Mutating a nanobody against a DUF2190 domain-containing protein

The target was a DUF2190 domain-containing protein from Haloferuviridae: MSTTQGEHTFDTEVLVSGEEIRGYSAASQLTQGEPVGISGDYEVDASASGEGDFIGVALYDVASGEEVAIAGDDCEVRVEVSETITAGEELLPDGVGSFESVGTSAGSNGVAIAQEGAASGELVEAYIYAVQGSEA

The starting binder was this nanobody, numbered sequentially rather than by an antibody scheme: EVQLVESGGGLVQAGGSLRLSCAASGSIAGATLMGWYRQAPGKQRVVVASIAGSGRLLYSNSVKGRFTISRDNAKNTVYLQMNSLKPEDTAVYYCWLVFSVYDHYWGQGTQVTVSS

Structure prediction before any mutation:
Amino acid sequence: MSTTQGEHTFDTEVLVSGEEIRGYSAASQLTQGEPVGISGDYEVDASASGEGDFIGVALYDVASGEEVAIAGDDCEVRVEVSETITAGEELLPDGVGSFESVGTSAGSNGVAIAQEGAASGELVEAYIYAVQGSEA
Amino acid sequence: EVQLVESGGGLVQAGGSLRLSCAASGSIAGATLMGWYRQAPGKQRVVVASIAGSGRLLYSNSVKGRFTISRDNAKNTVYLQMNSLKPEDTAVYYCWLVFSVYDHYWGQGTQVTVSS
């Protein structure tokens, strides 16, 4: 949902759609749009590389110790990617605040599907389909 | 463990249709995602169609309007109806189910070849 007016571009909100949103305490300072992982009882921190601790995406900037809203599975979010992405690629946390492609590696698990293509450093709409502890 | 068996692939001329089927050995009702991805030689695999656990349907732009994903929970089967096939749809198509970050299951794949 980016709007360009002259040379200005408005930032797009992280949450595109979905209602699986839960509050957690932030273990450290977190930035909107970054992947987060479970780090304790009702506590999240920046996600490690890979899928293993991923619980969702932070919806706004938060200071350490403050409560943050996390968009979980069945949410569509706008997130940054750290490599060129093609629509339909599976994504997972890159360990440094963005998402990267699962690639062609056998046995790698994604957590989200890119809904559009994007260049490295750009935002991409992505559908989150798996989180740690997500149950049907 | 769930096993997935794809069928319905083959050789078809451009403009033709194929219907892929994916039979699961267990219940698909608990999946957070079920769908189809394809991989052409030397290219990244890409998800072309999926059904979320909520029932939301997701299609890549390259297949939207031409492919239809569906499911039959009673038969634990996922389908992909592929119409108006193009040579660029040539790939191995894999059925795929996701229950959690650690529980992803794939089939062996079925070849779809679209000749001009």

Every structure, and every gain or loss of binding, is a computational estimate rather than a measurement.

The first variant changed the binder's serine 54 to methionine and valine 101 to leucine. Ser54, in CDR2, had hydrogen-bonded to the target's Asp74, while Val101, in CDR3, had rested against its Glu51, Ala130, Val131 and Gln132. In this model, the pair appeared to leave the binder far worse at binding than the starting reference. No reliable pose emerged. Losing a hydroxyl or crowding the valine's site could have been responsible.

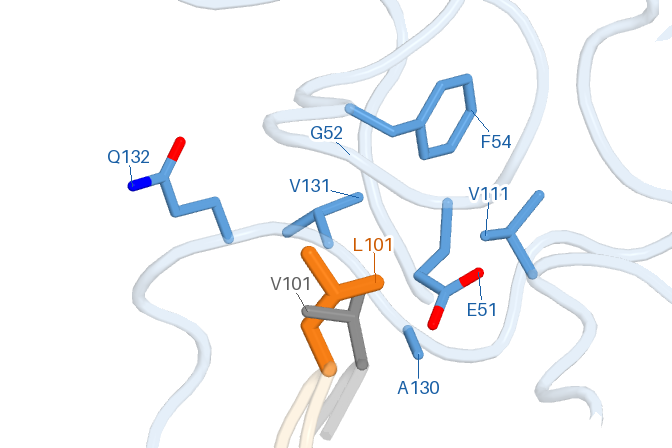
Valine 101 to leucine near the target's Glu51 and Ala130 to Gln132, with the old side chain gray, the new one orange and target residues blue. Dashes in these pictures mark polar contacts in a single prediction; only those that persist from model to model count as bonds in the text.

Next came glycine 30 to glutamate, in CDR1, and valine 98 to alanine, in CDR3. Gly30 had grazed the target's Ala136, and Val98 had leaned on its Tyr129. These mutations pushed predicted binding sharply downward, and the binder could not be placed with confidence. Alanine may have covered too little of the tyrosine ring.

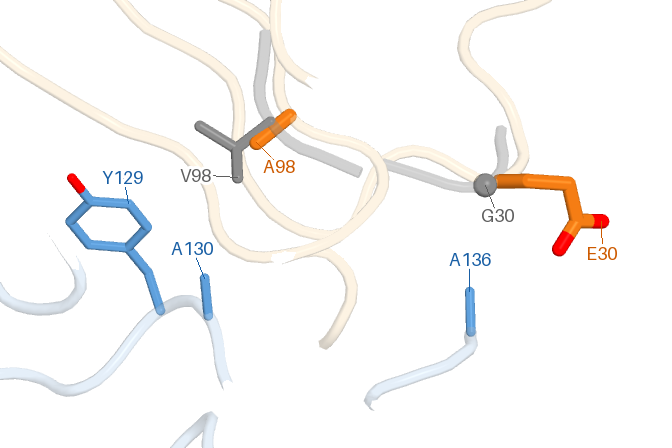
Valine 98 to alanine and glycine 30 to glutamate, overlaid on the reference pose near the target's Tyr129, Ala130 and Ala136.

Threonine 32 to isoleucine was paired with leucine 58 to tryptophan. Thr32, in CDR1, had hydrogen-bonded to the backbone of the target's Tyr129, and Leu58, in CDR2, had lain against its Tyr127. The computed outcome was a more stable complex, and this variant became the reference. Ile32 gave up the hydrogen bond but nestled against the target's Ala130, Ser134, Glu135 and Ala136. Trp58 covered Ile113 and Gln115 and hydrogen-bonded to the latter, while the binder's Tyr102 gained a backbone bond to the target's Asn109. Burying more surface probably helped, though neither mutation can be credited alone.

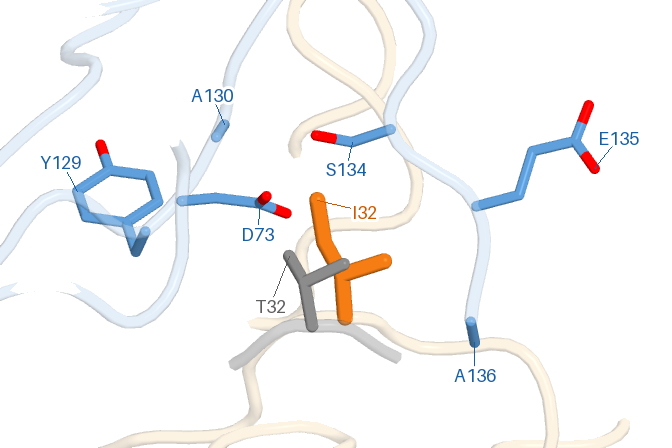
Threonine 32 to isoleucine beside the target's Tyr129, Ala130 and Ser134 to Ala136.

Arginine 56 to phenylalanine was then combined with valine 101 to methionine. Arg56, in CDR2, had formed a salt bridge with the target's Glu76, hydrogen-bonded to Ser17 and touched Tyr127; Val101 had sat against Ala130 to Gln132. The expectation from the model was much weaker binding, with no dependable pose. Phenylalanine offers a carboxylate no hydrogen bond, and methionine may have fitted the valine's site poorly.

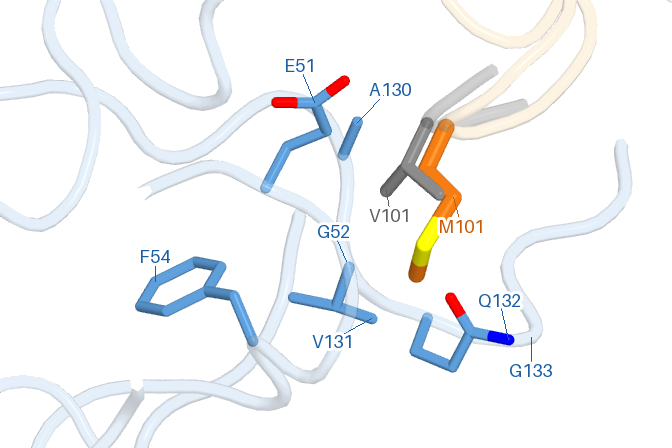
Valine 101 to methionine, overlaid on the reference pose near the target's Glu51 and Ala130 to Gly133.

Another variant changed glycine 30 to tyrosine and isoleucine 32 to leucine. Both original residues had touched the target's Ala136, Gly30 only faintly. The thing to know about this pair is that it greatly weakened the modelled interaction. The pose shifted, Tyr30 found no lasting partner, and Leu32 kept only the target's Ala130 and Ser134. Side-chain shape may therefore matter at 32, although the tyrosine could equally have disturbed the loop.

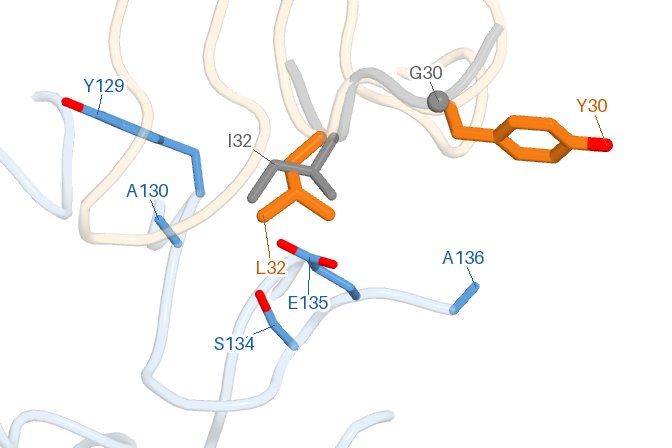
Isoleucine 32 to leucine and glycine 30 to tyrosine near the target's Ala130 and Ser134 to Ala136.

Alanine 29 to serine came with arginine 56 to histidine. Ala29, in CDR1, had brushed the target's Ala136, and Arg56 had engaged its Ser17, Glu76 and Tyr127. In this model, the binder appeared better at binding, and the variant became the reference. Ser29 still made only a glancing contact. His56 lay against the target's Asp74 and Tyr127 and hydrogen-bonded to Glu76. The binder's Trp58 now reached Tyr127, and its Tyr59 backbone and Asn61 both hydrogen-bonded to the target's Gln115. The compact histidine perhaps let CDR2 settle closer, though serine may have contributed.

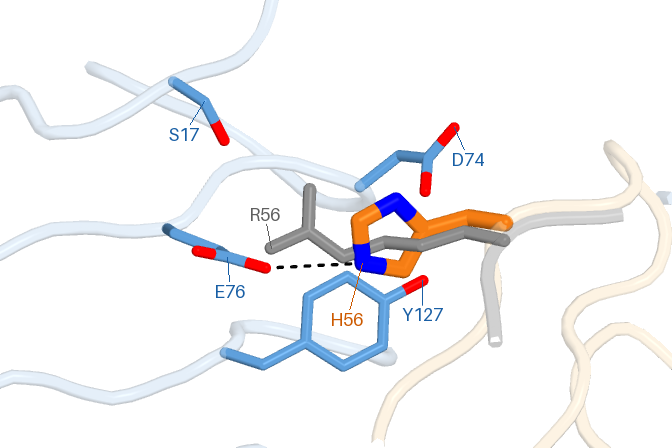
Arginine 56 to histidine among the target's Ser17, Asp74, Glu76 and Tyr127.

Glycine 30 to leucine was tried with valine 101 to tyrosine. Gly30 had skimmed the target's Ala136, while Val101 had fitted between its Glu51 and Ala130 to Gln132. Predicted binding went steeply downward, and no convincing pose remained. The aromatic ring may have been too large for the valine's site.

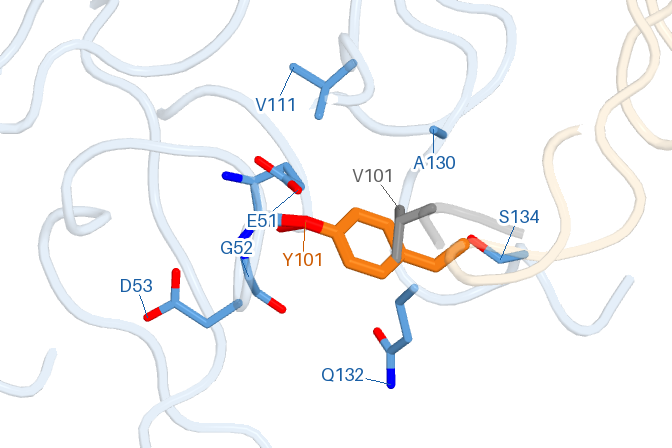
Valine 101 to tyrosine near the target's Glu51 to Asp53, Ala130 and Gln132.

Valine 101 to tyrosine was also paired with serine 29 to arginine, which replaced another light contact with the target's Ala136. The computed outcome was a strongly destabilized complex, again without a trustworthy pose. The shared tyrosine was the natural suspect, but it was never tested alone.

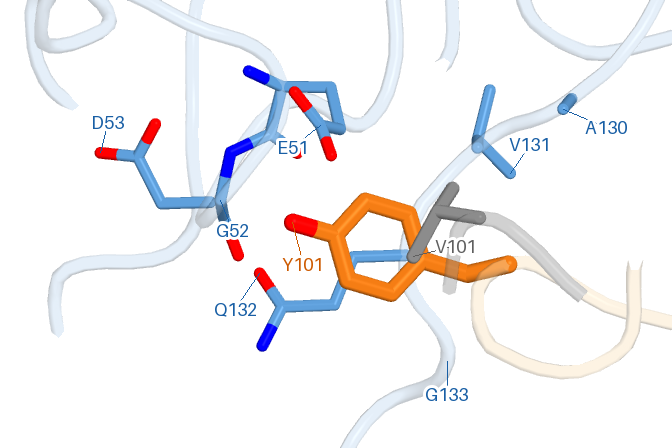
Valine 101 to tyrosine beside the target's Glu51 to Asp53 and Ala130 to Gly133.

Isoleucine 32 to valine was combined with tyrosine 102 to lysine. Ile32 had spanned the target's Ala130 and Ser134 to Ala136. Tyr102, in CDR3, had rested on its Glu51 and Gly52 and hydrogen-bonded to Gly52, Asn109 and Gln132. The pair was expected to weaken binding. Val32 reached only Glu135 and Lys102 scarcely met Asn109, a loss of coverage that probably outweighed a new contact between the binder's Gln44 and the target's Thr104.

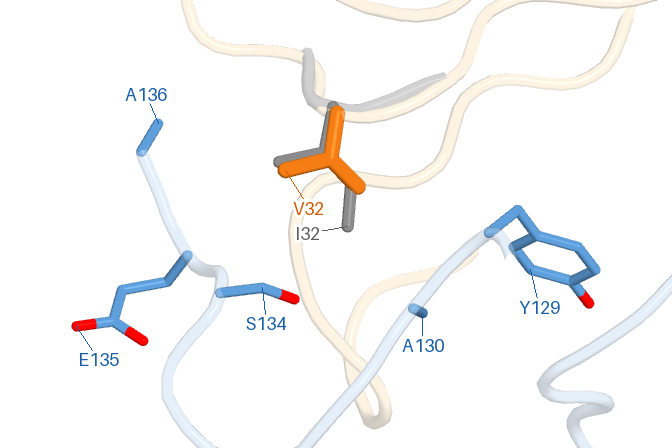
Isoleucine 32 to valine near the target's Ala130 and Ser134 to Ala136.

Tryptophan 58 to aspartate came with valine 101 to glycine. Trp58 had covered the target's Ile113, Gln115 and Tyr127, and Val101 had adjoined its Ala130 to Gln132. Together these mutations greatly weakened the modelled interaction. The binder adopted a different pose, with Asp58 hydrogen-bonded to the backbone of the target's Val14 and Gly101 to that of Gly23. Removing two hydrophobic anchors likely left too little to hold the original site.

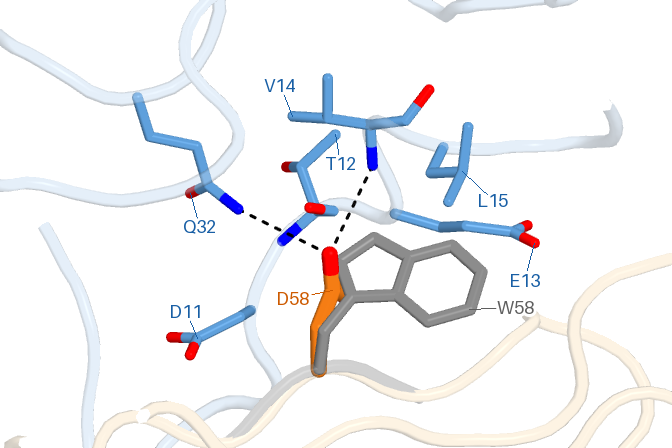
Tryptophan 58 to aspartate near the target's Asp11 to Leu15, with the reference binder overlaid on the variant's pose.

Within CDR3, phenylalanine 99 to isoleucine accompanied tyrosine 102 to glycine. Phe99 had only brushed the target's Ser134, whereas Tyr102 had engaged its Glu51, Gly52, Asn109 and Gln132. In this model, the binder appeared far worse at binding and had no reliable pose. Glycine, like lysine, presumably could not replace the ring and its hydroxyl.

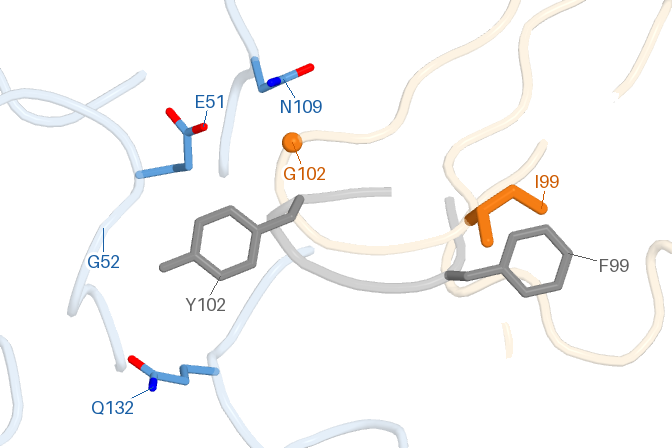
Tyrosine 102 to glycine and phenylalanine 99 to isoleucine, with the target's Glu51, Gly52, Asn109 and Gln132.

Isoleucine 32 to lysine was paired with tryptophan 58 to leucine. Ile32 had lain along the target's C-terminal residues, and Trp58 across its Ile113, Gln115 and Tyr127. Predicted binding dropped sharply. Lys32 formed a salt bridge with the target's Asp73 and bonded to Ser134, but Leu58 hardly reached Ile113 and Gln115. The hydrogen bonds from the binder's Tyr59 and Asn61 vanished, as did the Tyr102 backbone bond. A new charge pair apparently could not repay these losses.

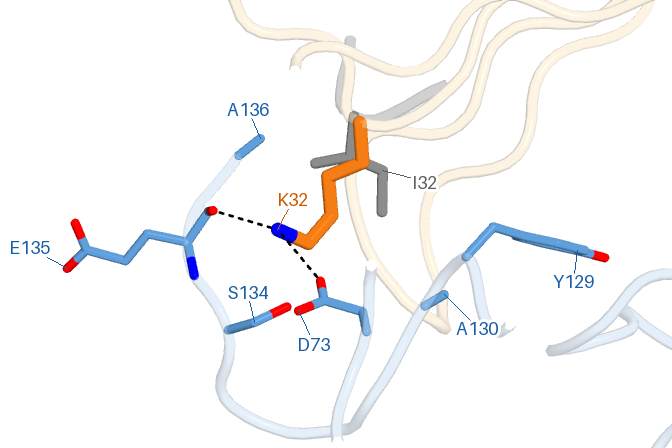
Isoleucine 32 to lysine near the target's Asp73, Ala130 and Ser134.

Serine 29 to aspartate came with serine 54 to threonine. Ser29 had grazed the target's Ala136, and Ser54 had hydrogen-bonded to its Asp74. The computed outcome was a much less stable complex. Asp29 had no steady partner, while Thr54 kept the bond and pressed against Asp74. The binder's Trp58 exchanged the target's Tyr127 for Gly88, and its Tyr59 and Asn61 released Gln115. The extra methyl group may have nudged CDR2 aside, though aspartate could share the blame.

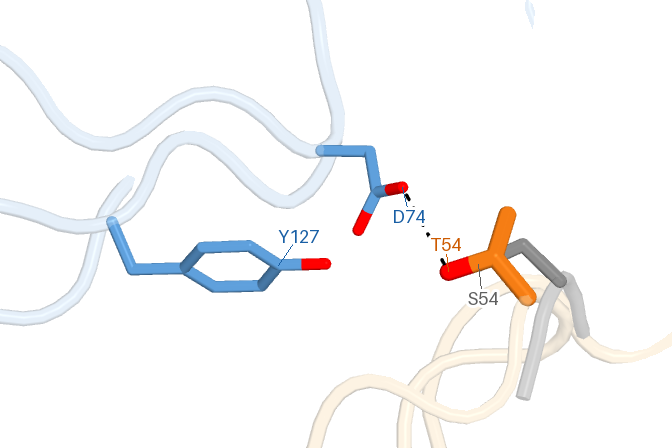
Serine 54 to threonine beside the target's Asp74 and Tyr127.

Leucine 33 to proline, in CDR1, was combined with valine 98 to isoleucine. Both original side chains had rested on the target's Tyr129. Binding was expected to weaken greatly, and the model found no dependable pose. Proline may have distorted the backbone, or isoleucine may have fitted poorly against the ring.

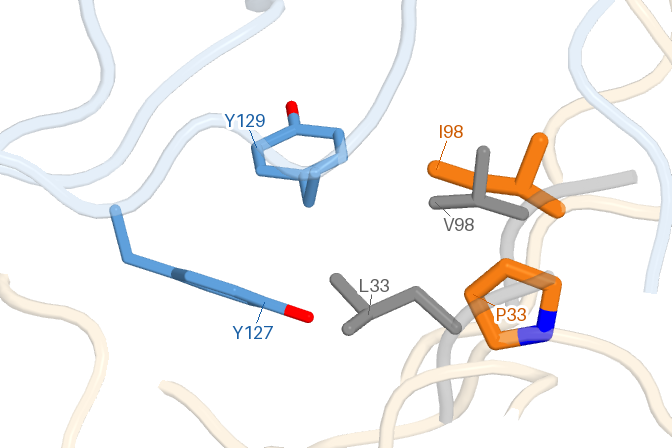
Valine 98 to isoleucine and leucine 33 to proline, overlaid on the reference pose near the target's Tyr127 and Tyr129.

Serine 29 to glycine was tried with glycine 30 to arginine, replacing two faint contacts with the target's Ala136. The pair greatly weakened the modelled interaction. Gly29 had no lasting contact, Arg30 merely skimmed Ala136, and the binder's His56 lost its bond to the target's Glu76. These changes hardly explain so large a drop. Every variant that replaced Gly30 fared badly, so the loop may need glycine's backbone freedom there.

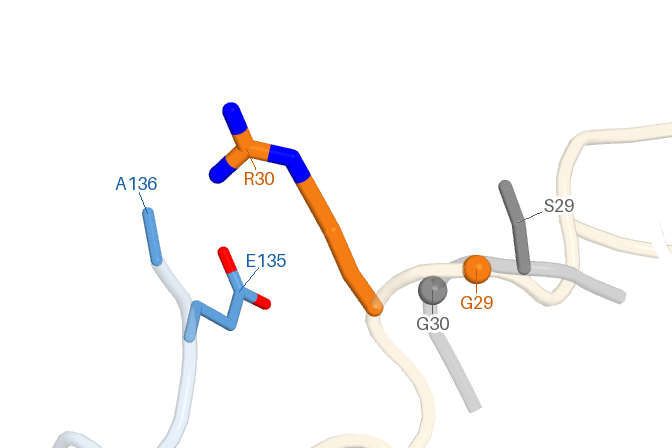
Glycine 30 to arginine and serine 29 to glycine near the target's Glu135 and Ala136.

Isoleucine 32 to threonine and histidine 56 to arginine restored two starting residues. Ile32 had covered the target's Ala130 and Ser134 to Ala136, and His56 had engaged its Asp74, Glu76 and Tyr127. In this model, the binder appeared far worse at binding. Thr32 regained its bond to the target's Tyr129 backbone and Arg56 its salt bridge with Glu76, but the binder's Tyr59, Asn61 and Tyr102 each lost a hydrogen bond. Close fit across the interface seemed to matter more than the restored polar contacts.

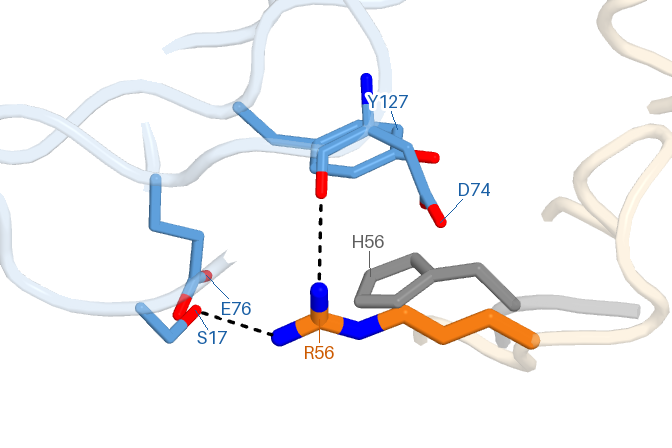
Histidine 56 to arginine among the target's Ser17, Asp74, Glu76 and Tyr127.

The best design carried alanine 29 to serine, threonine 32 to isoleucine, arginine 56 to histidine and leucine 58 to tryptophan. It was predicted to bind far better than the start, with moderate confidence in its interface. Its sequence was: EVQLVESGGGLVQAGGSLRLSCAASGSISGAILMGWYRQAPGKQRVVVASIAGSGHLWYSNSVKGRFTISRDNAKNTVYLQMNSLKPEDTAVYYCWLVFSVYDHYWGQGTQVTVSS

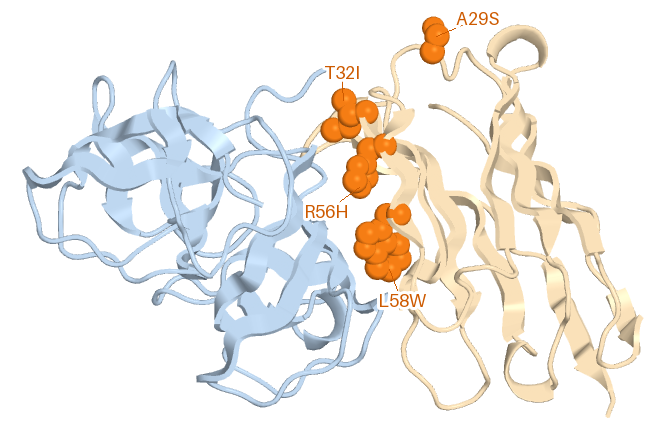
The final complex, with the target pale blue, the binder pale orange and the mutated side chains as orange spheres.

Because mutations always came in pairs, preferences at single positions remain inferences. The predictions favor a binder that surrounds the target's Tyr129 with Leu33, Trp96, Val98 and His104, and lays a branched hydrophobic isoleucine at 32 along the target's C-terminal residues. In CDR2, they favor a small hydroxyl at 54 for the target's Asp74, a compact polar ring at 56 for Glu76, and a broad tryptophan at 58 over Ile113, Gln115 and Tyr127, with the binder's Tyr59 and Asn61 bonding to Gln115. In CDR3, they favor valine at 101 and tyrosine at 102. Framework residues 44 to 47, never mutated, held the target's Gly88 to Glu90, including a salt bridge from Arg45. The predictions argue against replacing the binder's Gly30, resizing Val98 or Val101, removing the rings at 58 and 102, or trading close packing for a salt bridge.